# Side-chain swaps in a minibinder against a HEPN domain protein

The target is a bacterial HEPN domain-containing protein.

Target sequence: MEVKKQIEHWINTAVDDLETAELLIKNNKILFGLFICHLCIEKGIKAHVVRCTFNVPPKVHNLSYLLEKTDLIPSESQLLFCDTLMYYQLEGRYPAFYPKIPTQAKSEEILQQTKDLLQWLKAKL

Starting minibinder: GEKKFTLEEALDFAAKKGLYDKLLDALFELSSFVAYMVRNGGATVEEMKNHVRSVVDDEEEVEELVKLLDEFLASQ

All structures and binding effects here are computed, not measured.

## Helices 2 and 3 and their surroundings

The first mutant carries F28V and V38L. In the starting binder, F28 rests against target L39, and V38 against target L23 and N27. The pair is expected to weaken binding. No reliable pose emerges; valine may leave a gap, or leucine may crowd its neighbors.

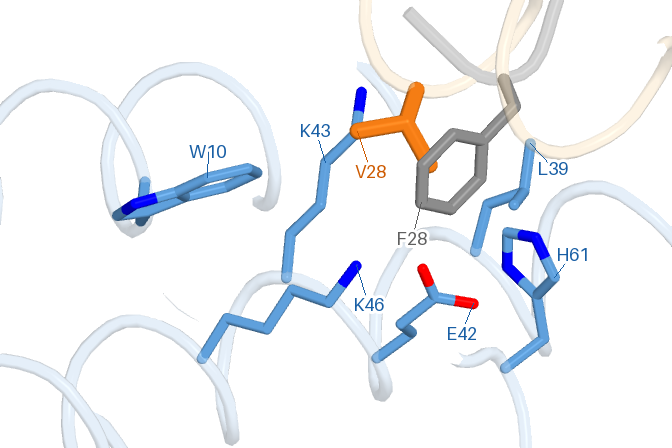
F28V near target L39, K43 and H61, with the old side chain gray, the new one orange and target residues blue. Throughout, dashed lines are the polar contacts of just the one model drawn; some don't hold up in repeat predictions, and the text doesn't count them.

S31K and A35Y both alter helix 3, where S31 hydrogen-bonds to target D17 and T20, and A35 touches T20. The predicted binding call is a loss. The mutant's placement is uncertain, perhaps because two long side chains cannot fit where small ones sat.

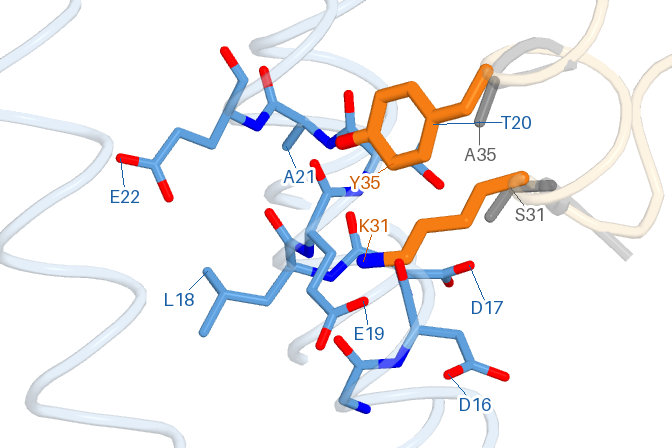
S31K and A35Y laid onto the earlier pose, near target D16, D17 and T20.

D21L and D25K replace two acids on helix 2. D21 hydrogen-bonds to the backbone of target G92, while D25 lies near the similarly charged target E91. This form is predicted to perform worse than the running best. It finds no clear pose, and losing the hydrogen bond may outweigh any relief of repulsion.

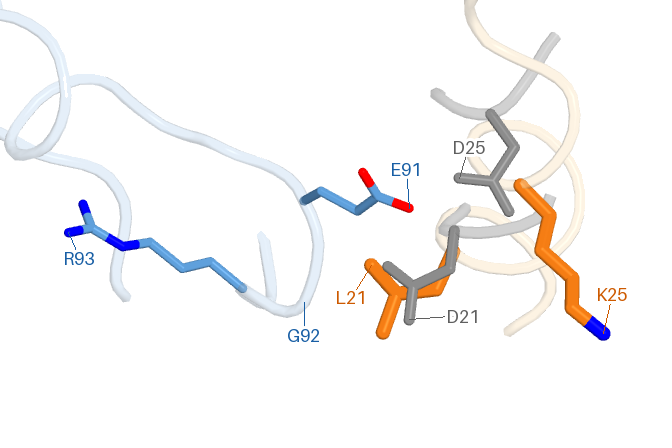
D21L and D25K laid onto the earlier pose, near target E91, G92 and R93.

D25M alone removes the negative charge beside target E91 and keeps binder D21. It is expected to weaken binding. The complex is not modelled reliably, suggesting that removing this repulsion is not enough.

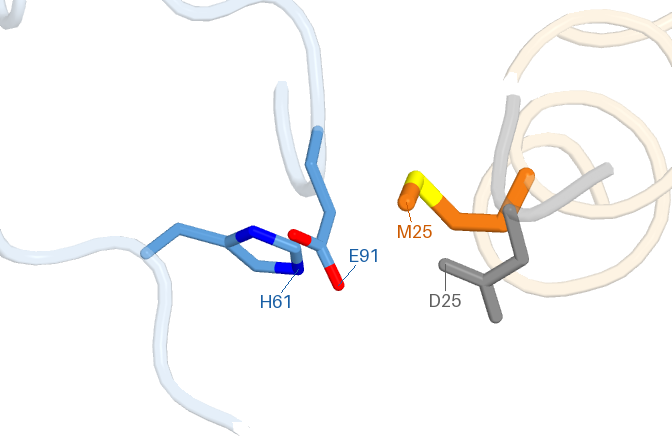
D25M near target H61 and E91.

L30N, in the loop between helices 2 and 3, comes with V52I in helix 4. Neither original residue steadily touches the target. The computed call is a loss. No dependable pose explains it, and the starting design remains the running best.

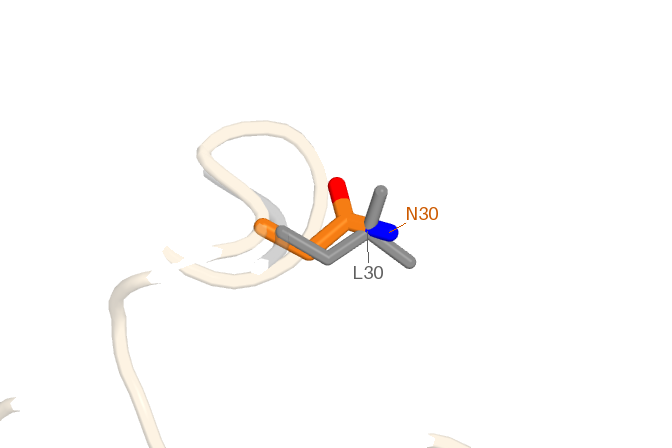
L30N, with no target residue close enough to draw.

L19E puts a charge on helix 2, replacing a leucine with no lasting target contact. This form is predicted to perform far better than the running best, and the swap is carried forward.

E19 makes no steady contact either, but the interface shifts. Binder D25 gains a salt bridge to target R93, binder Y20 takes over from D21 in bonding to the target G92 backbone, and binder S31 settles against target D17. Binder L24 leaves target L90. The effect is probably indirect, perhaps through altered helix packing.

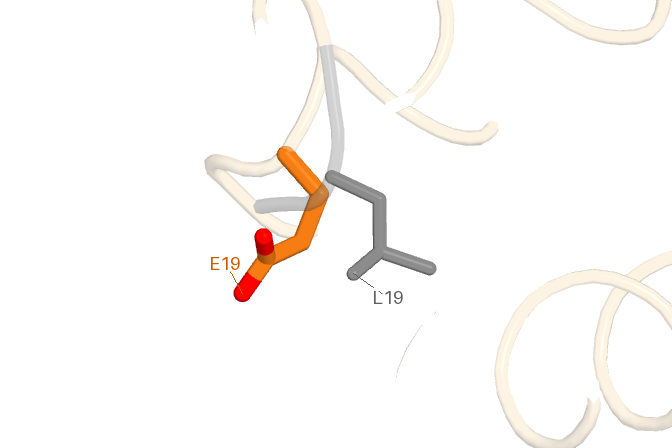
L19E, with no target residue close enough to draw.

## The second half of helix 2

E29Y replaces a glutamate that only grazes target K43. It is expected to weaken binding greatly. With no trustworthy pose, the cause is unclear, though the acid may offer useful longer-range attraction to the lysine.

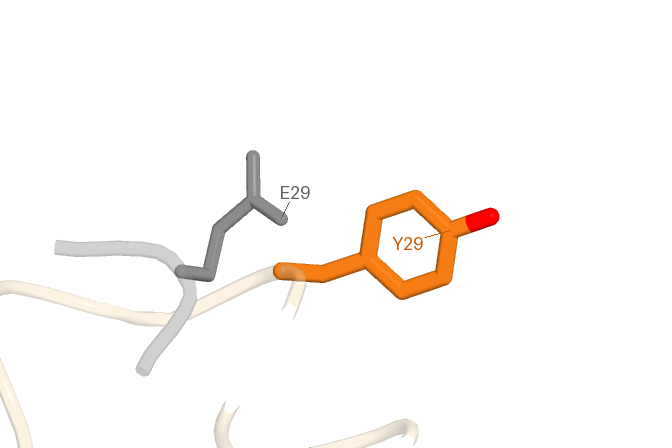
E29Y laid onto the earlier pose, with no target residue close enough to draw.

D25M returns, now replacing an aspartate paired with target R93. The predicted call is a large loss. The mutant cannot be placed with confidence, plausibly because the salt bridge helps position this version of the binder.

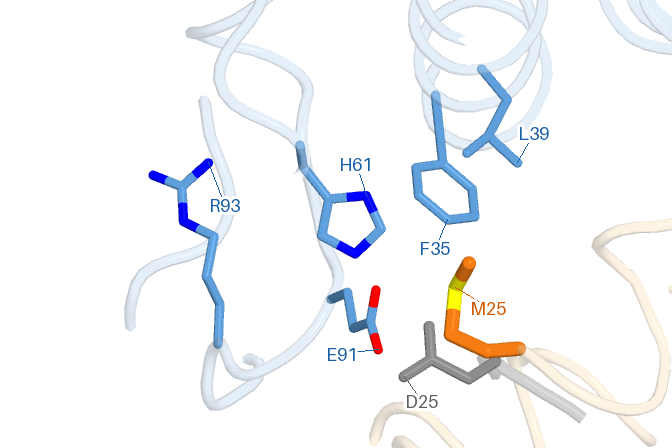
D25M near target F35, E91 and R93.

The next mutant combines D25M and E29Y, changing both the partner of target R93 and the residue skimming target K43. It is predicted to perform far worse than the running best.

M25 lies against target F35 and E91, while Y29 meets target L39 and H61 and forms a backbone hydrogen bond with K43. However, binder L7 and E8 leave target F32, and binder Y20 loses its bond to target G92. The new contacts seem to come at the expense of helix 1.

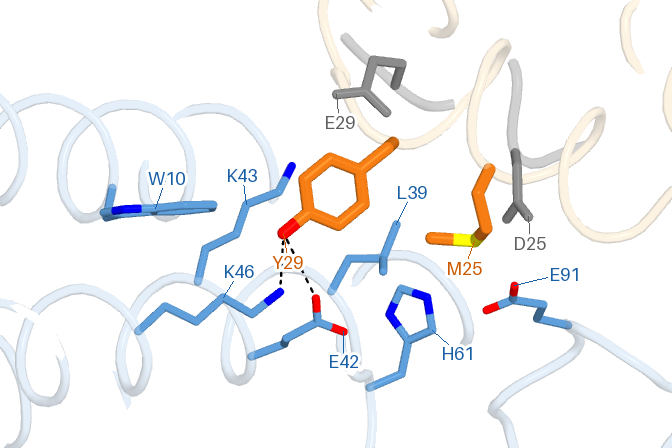
D25M and E29Y near target L39, K43, H61 and E91.

F28M comes with R39K on helix 3. In the running best, F28 nestles among target F32, F35 and I36, and R39 touches target L23. The pair is expected to weaken binding. Both replacements keep those partners, although binder V38 loses target K29. Methionine may fill the hydrophobic patch less snugly than a ring, but the swaps' effects cannot be separated.

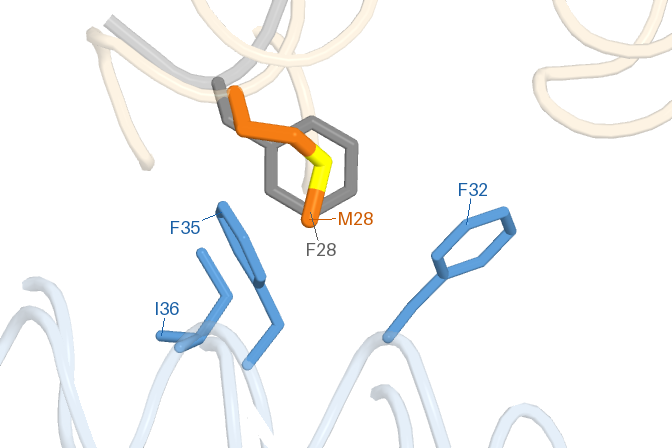
F28M near target F32, F35 and I36.

## Helices 1 and 3 around target K29

E8L changes a helix 1 glutamate that forms a salt bridge with target K29 and leans on target F32. The computed call is a large loss. No convincing pose results. Leucine could suit the aromatic ring but cannot pair with lysine, which may be the cost.

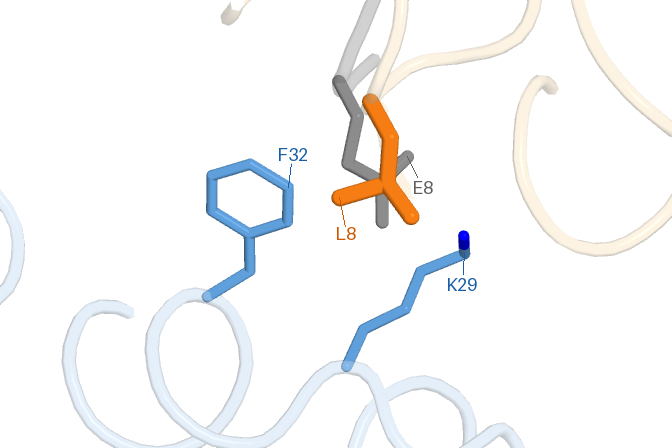
E8L laid onto the earlier pose, near target K29 and F32.

L7R and V38E introduce charges where L7 touches target F32 and V38 sits among target L23, L24, N27 and K29. This form is predicted to perform far worse than the running best. Its pose is unresolved; burying charge against nonpolar side chains is a likely penalty at either site.

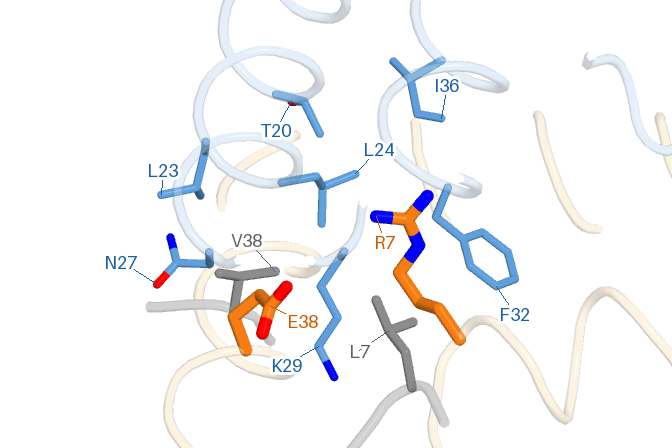
L7R and V38E near target L23, L24, K29 and F32.

V38N alone places a neutral amide in that cluster of target L23, L24, N27 and K29. It is expected to weaken binding sharply. The binder has no well-defined placement. Since asparagine is close to valine in size, polarity beside the leucines is the likelier problem.

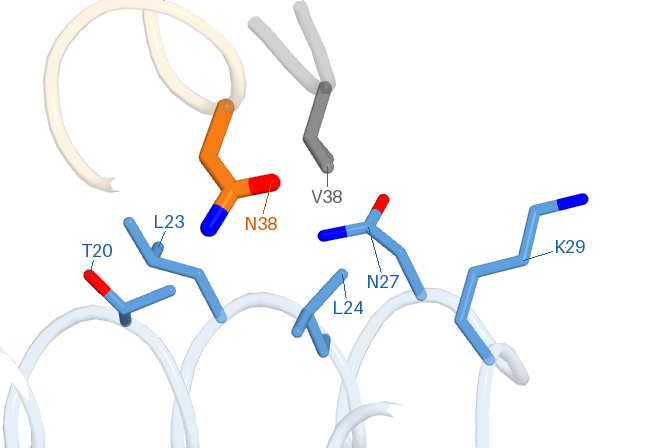
V38N near target L23, L24, N27 and K29.

E8D keeps the charge but shortens the side chain that reaches target K29 and F32. The predicted call is a large loss. D8 retains both contacts, while binder V38 loses target K29. That hardly explains so large a drop, though a shorter acid might pull the lysine out of position.

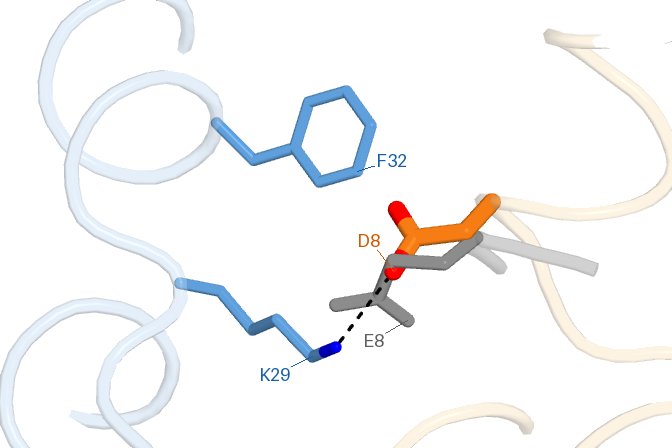
E8D near target K29 and F32.

## Around target F32 and F35

F28Y adds a hydroxyl to the ring lying against target F32, F35 and I36. This form is predicted to perform far worse than the running best.

Y28 keeps those neighbors, but contacts along helix 2 rearrange. Binder Y20 trades target G92 and R93 for Y98, binder D21 picks up target E91 and the G92 backbone, and binder D25 loses its salt bridge to target R93. Accommodating the hydroxyl in a nonpolar patch may displace the helix.

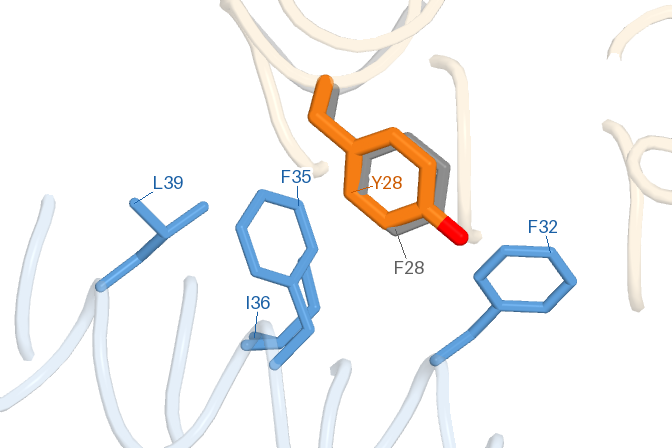
F28Y near target F32, F35, I36 and L39.

D25M now comes with L30N, replacing the aspartate paired with target R93 and a loop leucine without steady target contact. The pair is expected to improve binding, and both swaps join the running best.

M25 rests on target F35 and E91, N30 makes no steady contact, and binder Y20 loses its bond to target G92. D25M alone fares far worse on the same background, so L30N makes the difference here. Asparagine may let the loop adopt a shape that seats the methionine, but the contacts do not show this, and L30N is untested alone.

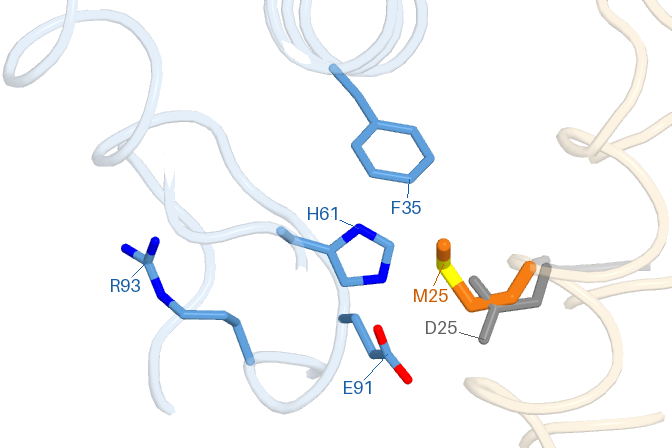
D25M near target F35, H61, E91 and R93.

E8W puts a large aromatic group in place of the acid contacting target K29 and F32. The computed call is a large loss. W8 touches target L24, K29 and F32, and the binder's own L24 gains target F32. Yet the salt bridge disappears, and binder L7, S31 and V38 lose their packing against target F32, D17 and K29, respectively. Lost charge pairing and crowding probably both contribute.

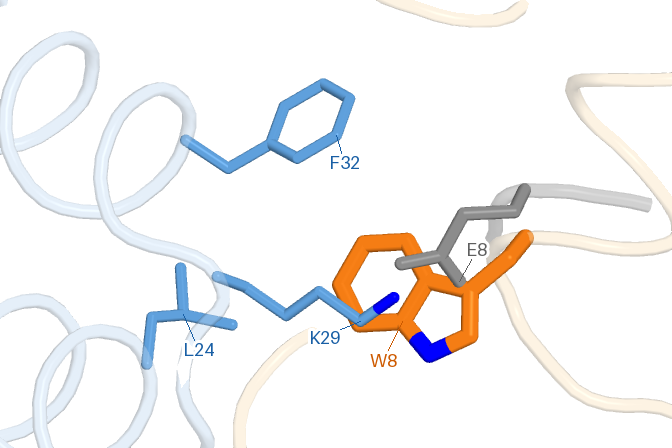
E8W near target L24, K29 and F32.

## The whole interface

The best design overall carries L19E, D25M and L30N. It is predicted to bind far better than the start, with a confidently modelled interface.

Final sequence: GEKKFTLEEALDFAAKKGEYDKLLMALFENSSFVAYMVRNGGATVEEMKNHVRSVVDDEEEVEELVKLLDEFLASQ

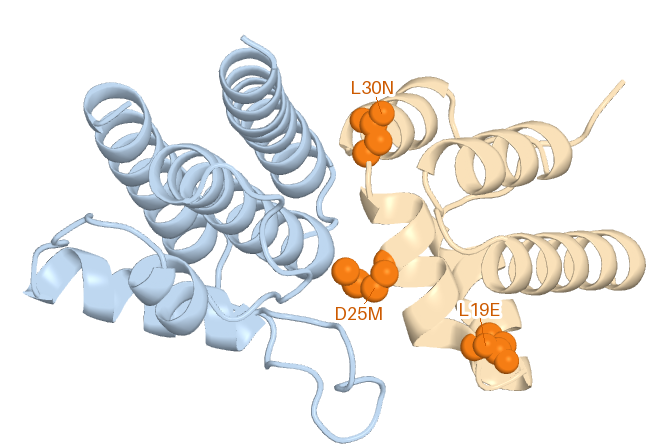
The final complex, with the target pale blue, the binder pale orange and the side chains changed by L19E, D25M and L30N as orange spheres.

The predictions favor a hydrophobic center, with binder L7 and L11 on target F32, binder L24 on target F35 and L90, and phenylalanine at binder position 28 against target F32, F35 and I36. Position 38 suits a compact, nonpolar valine beside target L23 and L24.

Around that center, they favor glutamate at position 8, with the charge and reach to pair with target K29. The modelled interface also keeps hydrogen bonds from the small binder S31 to target D17 and T20, from binder Y20 to target Y98, and from binder D21 to the target G92 backbone. Away from direct contact, glutamate is favored at position 19. Methionine at 25 is favored only alongside asparagine at 30.

The predictions argue against polar groups at binder positions 28 and 38, tyrosine at 29, and a shorter or uncharged residue at 8. They also caution against bulky replacements that gain contacts of their own while dislodging existing ones.